Target, a cyclic nucleotide-binding/CBS domain-containing protein from Gammaproteobacteria (possibly one domain of it): MEEMIASGRTPTSVSDVMTRTLITVTDDTSVHDAMHEMRKNEVSSLVVEPNDSGEWGIMTRRDIVTKIVREGKSPTDITVGEIASRPVVTVAPETHLREAANTIAEKNISRLLVAGKDGEPMGITTETDIFGAIEQSGWLPEA

Starting design, an 81-residue minibinder: SAERVMNVNYYIGDKILGLRVYSDGKVYVFIAKSSKYPRELSEAEGVVEIPYEKVEEFLKKLKSLSDDEQIKLYKEVLASN

The predicted pose of the binder on its target:
Amino acid sequence: MEEMIASGRTPTSVSDVMTRTLITVTDDTSVHDAMHEMRKNEVSSLVVEPNDSGEWGIMTRRDIVTKIVREGKSPTDITVGEIASRPVVTVAPETHLREAANTIAEKNISRLLVAGKDGEPMGITTETDIFGAIEQSGWLPEA
Amino acid sequence: SAERVMNVNYYIGDKILGLRVYSDGKVYVFIAKSSKYPRELSEAEGVVEIPYEKVEEFLKKLKSLSDDEQIKLYKEVLASN
Repeated sequence: MEEMIASGRTPTSVSDVMTRTLITVTDDTSVHDAMHEMRKNEVSSLVVEPNDSGEWGIMTRRDIVTKIVREGKSPTDITVGEIASRPVVTVAPETHLREAANTIAEKNISRLLVAGKDGEPMGITTETDIFGAIEQSGWLPEA
Repeated sequence: SAERVMNVNYYIGDKILGLRVYSDGKVYVFIAKSSKYPRELSEAEGVVEIPYEKVEEFLKKLKSLSDDEQIKLYKEVLASN
């Protein structure tokens, strides 16, 4: 995204703003260990590796706050698989940023997995990524 | 038996450039097709162990590289064994 704006191009699709690095954990990972990895890698979510049905999942900092911290539970006693969301909501890489924002709003979520037509992950995009695109370019172009 | 503690995947084109850290301190880098996510390292296209003490340096270097440079780095590391 930063490089695209510096070159004078306006980001328009999720592939223009997505992060191609996925930090992943398994369902069996303790939330305690997952929190450590989130801090080390400076990420606010972790992608959860596919279950037997091939479905990818996601666990966010908000999930930990709402499902563990507020409930007074210990993150050492809970696994990622117990609080993660499956299936993760996906969009195609060519999805327009306005459409991605609509999906985020409609589903009341903060991030989307970007996946190709065969379901292969390509990256992750967030509400923050979309805000960044708007901030740098002014406002999103009309769809 | 060692359990997987962390996995980092970089998605470039149709490839995954991956790093896996295990509870016994072993660390592996691998290349795989993004359409064939390797649940086990034996399913990857290429795998090599790297020293645990080099993990932080390796990840920092990747963050500063372009796509082509990241692929080159992985190929160099895989070829080092």

The site centred on an exposed strand of the target, which the binder's first strand joined through backbone hydrogen bonds to target R20, L22 and T24. Binder loops reached target E49, P50, N51, D52, W56 and E120. All structures and effects on binding described here were computed predictions, not measurements.

## Round 1: Y74H

Binder Y74, in the second helix, made no consistent contact with the target. If tested, Y74H was expected to come out far ahead of the starting design, and it became the incumbent. H74 made no consistent contact either, although binder Y11 now lay against target R20. The contacts did not explain so large a gain.

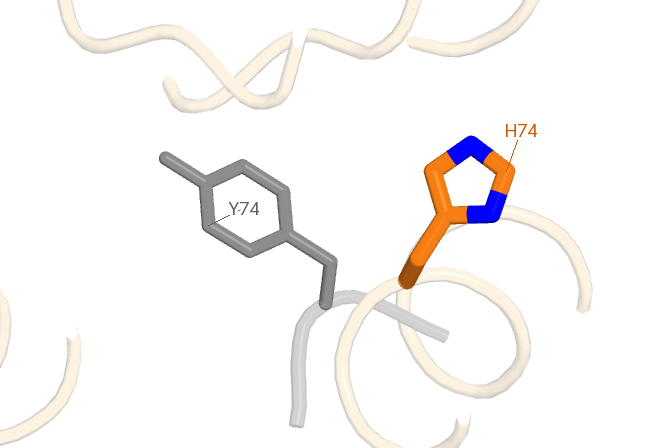
Y74H, with the old binder laid onto the new pose and no target residue near enough to draw; close-ups show old side chains in gray, new ones in orange and target residues in blue. In every panel, a dashed line is a polar contact in that particular model; the text follows the consensus of the predictions, so the two can differ.

## Round 2: I12V

Binder I12, in the first strand, only grazed target R20. The binder carrying I12V underperformed the incumbent in predicted binding. Valine grazed R20 too, so the cost may have come from losing a little bulk within the binder.

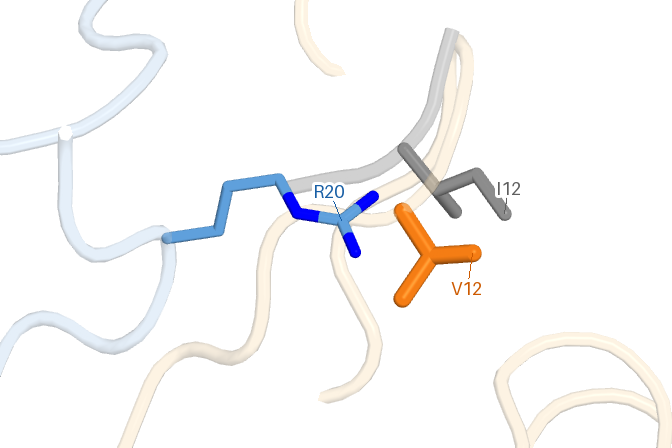
I12V beside target R20.

## Round 3: N7Q

Binder N7, in the first strand, hydrogen-bonded to target T24 through both backbone and side chain. In silico, the N7Q variant's affinity fell far below the incumbent's. The binder could no longer be placed reliably. Glutamine's extra methylene probably carried the amide beyond the position that suited T24.

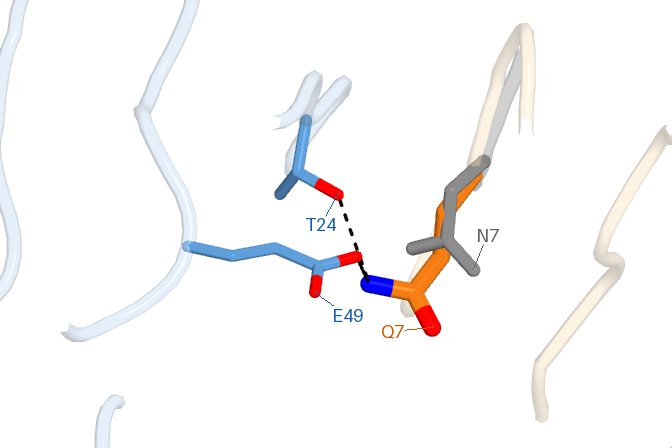
N7Q with target T24 and E49.

## Round 4: I12M

This mutation returned to binder I12 and its glancing contact with target R20. I12M was predicted to finish level with the incumbent and was not kept. Methionine also skimmed R20. Binder M6 gained contact with target I23, while N7 lost its side-chain bond to target T24, and Y10's hydrogen bond and Y11's packing with target R20 disappeared. A large nonpolar residue seemed sufficient here.

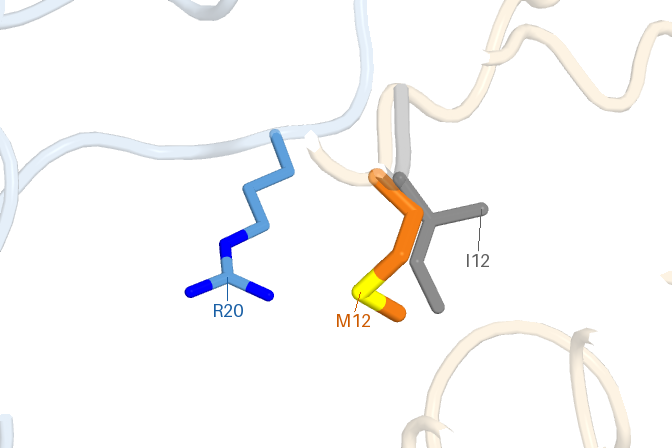
I12M beside target R20.

## Round 5: S35T

Binder S35, in a loop, brushed target E120. With S35T, the binder was modelled as binding less well than the incumbent. Threonine rested against E120, but binder Y11 lost contact with target R20. The added methyl may have nudged the binder out of its preferred position.

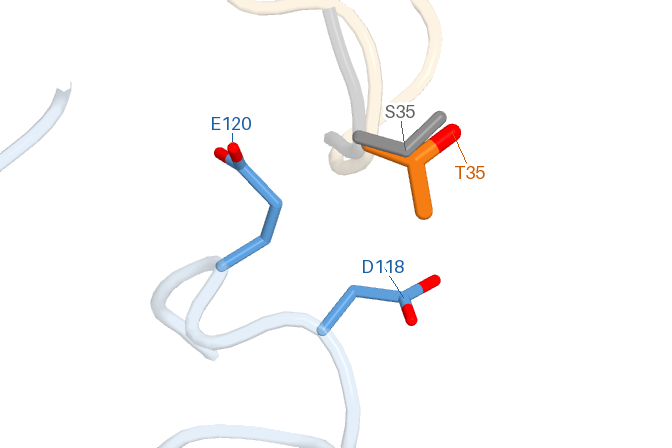
S35T with target D118 and E120.

## Round 6: Y10F

Binder Y10, in the first strand, hydrogen-bonded to target R20 and lay against R20 and T21. Computed affinity declined with Y10F. Phenylalanine retained only the T21 contact, and new packing of binder M6 against target I23 did not compensate. Removing the hydroxyl likely left a ring with no way to engage these polar neighbours by hydrogen bonding.

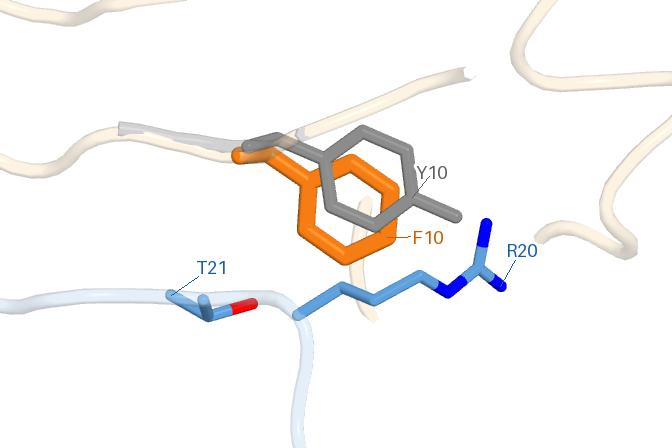
Y10F with target R20 and T21.

## Round 7: R4D

Binder R4, in the loop preceding the first strand, formed a salt bridge with target E49. In a test, R4D was expected to fall far behind the incumbent. No dependable binding pose emerged. Placing a carboxylate near E49 plausibly turned attraction into repulsion.

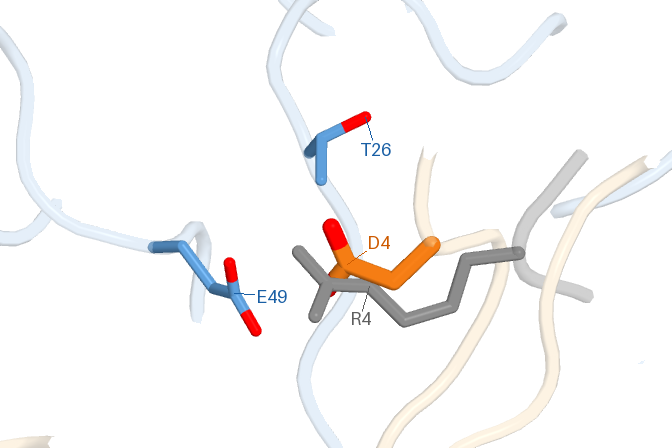
R4D with target T26 and E49.

## Round 8: Y37D

Binder Y37, in a loop, hydrogen-bonded to target E49 and nestled against E49, P50 and W56. The Y37D binder greatly underperformed the incumbent in the prediction. Its placement on the target became uncertain. Aspartate presumably could not replace the ring against proline and tryptophan, and it brought negative charge toward E49.

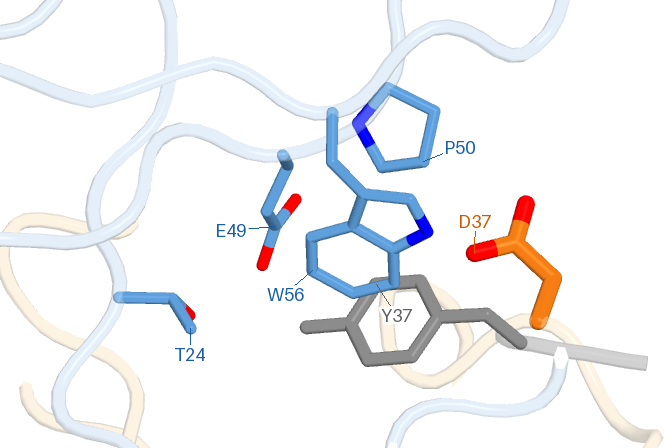
Y37D with target T24, E49, P50 and W56.

## Round 9: Y10T

Binder Y10 still spanned target R20 and T21, with a hydrogen bond to the arginine. In silico, Y10T improved affinity, and it joined Y74H in the incumbent. T10 hydrogen-bonded to target T21, while binder Y11 gave up its packing against target R20. Threonine probably suited the position because it supplied a hydroxyl close to the neighbouring strand, and its branched side chain favors strand geometry.

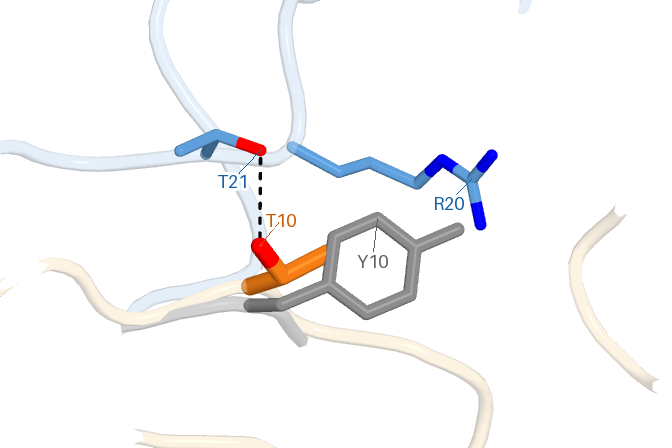
Y10T with target R20 and T21.

## Round 10: Y37P

The mutation replaced binder Y37, the ring set against target E49, P50 and W56. Y37P was predicted to trail the incumbent by a wide margin. Proline held no lasting target contact, and binder R39 lost its bonds to target P50, N51 and D52. Small gains along the strand, at binder N7 and T10, did not offset this. As with aspartate, the missing ring was a likely cause, and proline may also have distorted the loop.

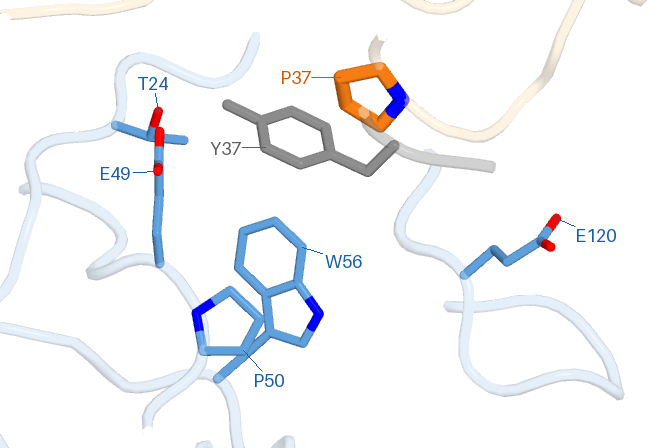
Y37P with target T24, E49, P50, W56 and E120.

## Round 11: Y11E

Binder Y11 paired its backbone with target R20 and set its ring against target L22, P121 and M122. Carrying Y11E, the binder fell far short of the incumbent in modelled binding. Glutamate preserved the pairing and added a hydrogen bond with R20, but of the nonpolar patch it touched only M122. Binder T10 gained contact with target R20, while R39 lost target P50, N51 and D52. A charged group appeared to be a poor substitute for a ring on this hydrophobic surface.

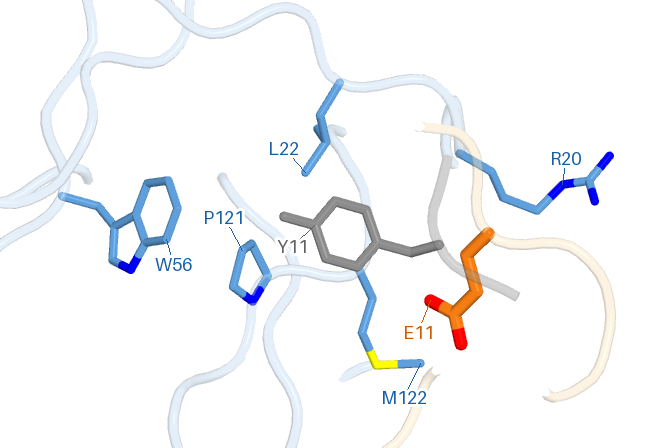
Y11E with target R20, L22, W56, P121 and M122.

## Round 12: V8T

Binder V8, midway along the first strand, sat against target I23. The V8T variant's computed affinity dropped below the incumbent's. Threonine made only faint contact with target T21, L22 and I23. The two side chains have similar shapes, so the loss probably came from putting a hydroxyl where a methyl had met isoleucine.

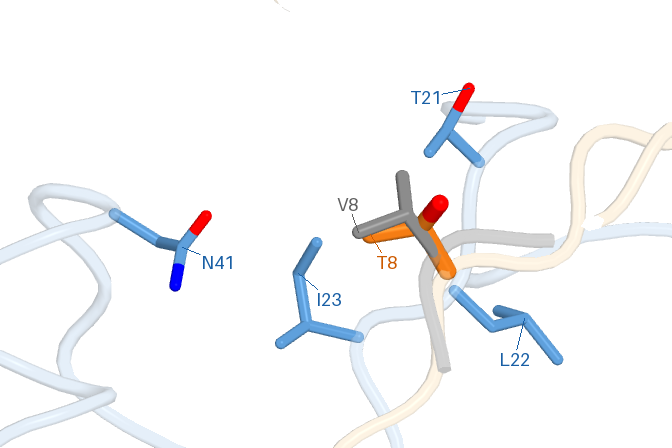
V8T with target T21, L22, I23 and N41.

## Round 13: S34L

Binder S34, in a loop, lightly touched target E120. If tested, S34L was expected to come out behind the incumbent. Leucine reached both target E120 and M122, but binder R39 lost its hydrogen bond to the backbone of target P50. As at position 35, extra bulk may have shifted the loop at a net cost.

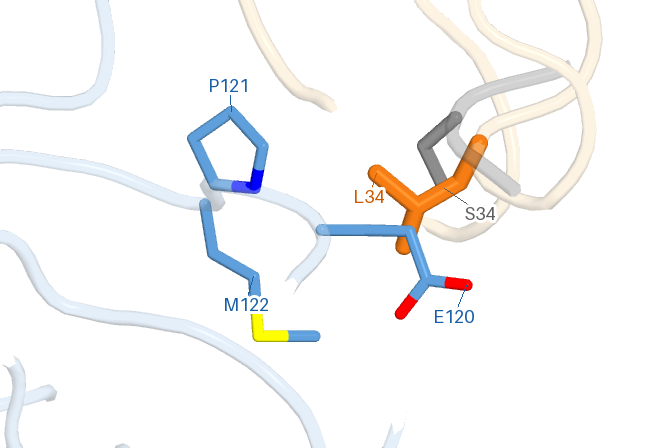
S34L with target E120, P121 and M122.

## Round 14: T10S

Binder T10 hydrogen-bonded to target T21. The binder with T10S was predicted to bind less well than the incumbent. Serine merely brushed target R20 and T21. A hydroxyl alone was apparently insufficient: threonine's methyl probably helped to orient it and to keep the strand extended.

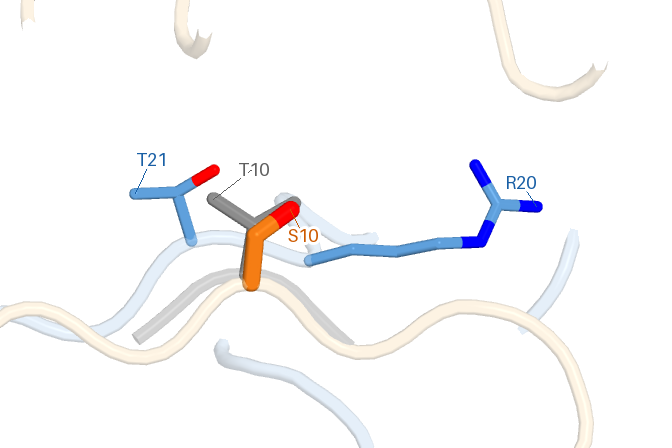
T10S with target R20 and T21.

## Round 15: V5H

Binder V5, at the beginning of the first strand, had only marginal contact with target T24, V25, T29 and E37. In silico, V5H raised affinity greatly, and it was added to Y74H/Y10T in the incumbent. H5 lay against target T26 and hydrogen-bonded to it, including backbone to backbone. Binder R4 left its salt bridge with target E49 to rest on D28 and T29. The gain probably came from extending the strand pairing, with histidine favoring that arrangement.

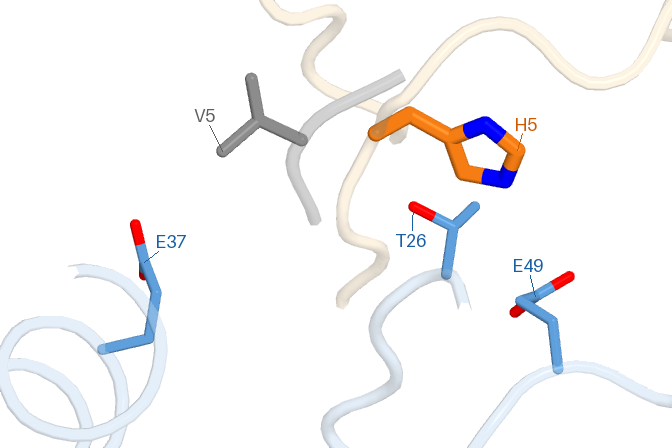
V5H with target T26, E37 and E49.

## Round 16: R39Q

Binder R39, in a loop, hydrogen-bonded to the backbone of target N51 and formed a salt bridge with D52. R39Q was expected to draw level with the incumbent and was not adopted. Glutamine lost those bonds and leaned against target P50. The salt bridge may have been worth little, as is common where water competes for exposed charges.

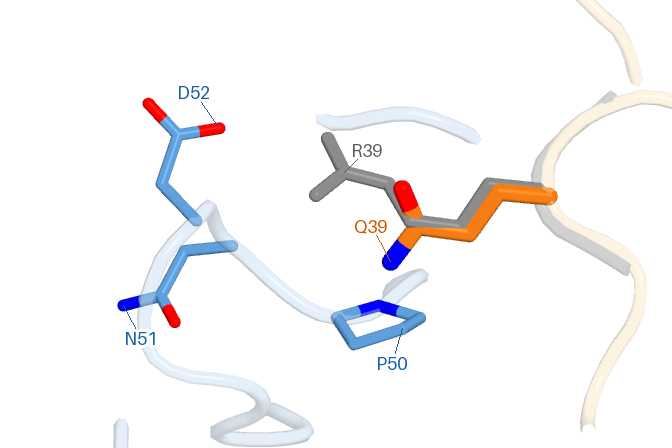
R39Q with target P50, N51 and D52.

## Round 17: R4I

Binder R4 now rested on target D28 and T29. The R4I binder roughly matched the incumbent in predicted binding, so arginine stayed. Isoleucine settled against target T26, while binder H5 left T26 to touch and hydrogen-bond with target E37. Binder R39 also gained contact with target P50. This end of the binder seemed to have comparable alternative arrangements, and in this background it did not need a positive charge at position 4.

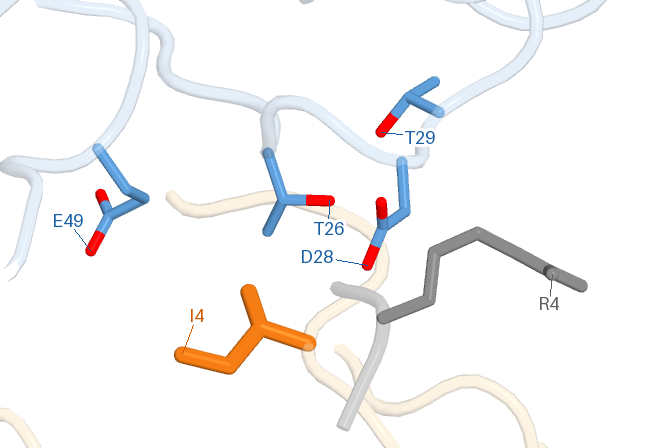
R4I with target T26, D28, T29 and E49.

## Round 18: I12E

Binder I12 remained at the fringe of target R20. Modelled affinity declined with I12E. Glutamate only grazed that arginine and formed no salt bridge. Elsewhere, target E49 gained a hydrogen bond and packing from binder H5, and a salt bridge from the binder's own R20. Together with valine and methionine, this suggested that position 12 needed nonpolar bulk, perhaps to support the binder's fold.

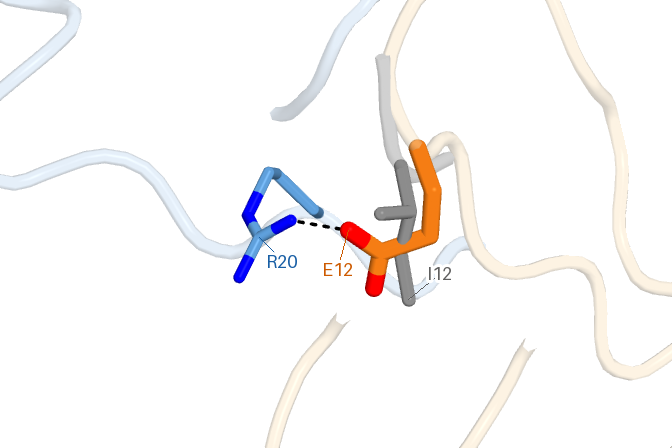
I12E beside target R20.

## Round 19: Y11K

Binder Y11 still covered target L22, P121 and M122 and paired with the backbone of target R20. Y11K was predicted to finish behind the incumbent. Lysine kept contact with M122 and had a hydrogen bond with R20, but lost the backbone pairing, L22 and P121. Binder H5 gained target E49, while Y37 lost target P50 and R39 lost D52. With either charge unfavorable here, the ring's broad nonpolar face was probably what mattered.

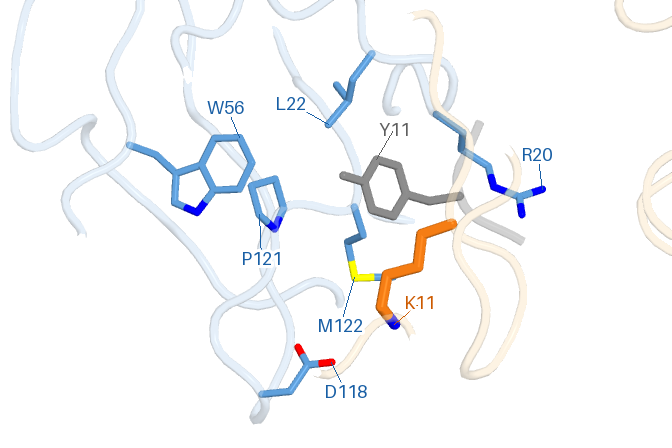
Y11K with target R20, L22, W56, D118, P121 and M122.

## The final design

The best design carried V5H/Y10T/Y74H. It was predicted to bind far better than the starting design, with a confidently modelled interface.

Final sequence: SAERHMNVNTYIGDKILGLRVYSDGKVYVFIAKSSKYPRELSEAEGVVEIPYEKVEEFLKKLKSLSDDEQIKLHKEVLASN

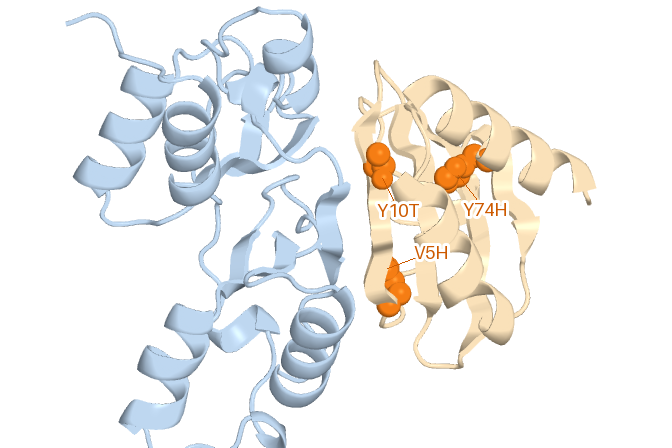
The final complex, with the target in pale blue, the binder in pale orange and the side chains changed from the start as orange spheres.

The predictions favored a binder strand whose positions 5, 7, 9 and 11 paired with the backbone of target T26, T24, L22 and R20. Along it, they favored histidine at 5, the short amide of asparagine at 7, nonpolar valine at 8 against target I23, and threonine at 10 for target T21. Tyrosines flanked the strand, with Y11 covering target L22, P121 and M122, and Y37 meeting target E49, P50 and W56. Binder M6 against target E37 and D67 paired with target R20 persisted but were never varied.

Around this core, the predictions favored a large nonpolar residue at 12, small serines at 34 and 35, and histidine at 74, the last for reasons the contacts left unclear. Position 4 tolerated isoleucine and position 39 glutamine. The changes to avoid were aspartate at 4, a longer amide at 7, a hydroxyl at 8, phenylalanine or serine at 10, a smaller or acidic residue at 12, added bulk at 34 or 35, and loss of the aromatic ring at 11 or 37.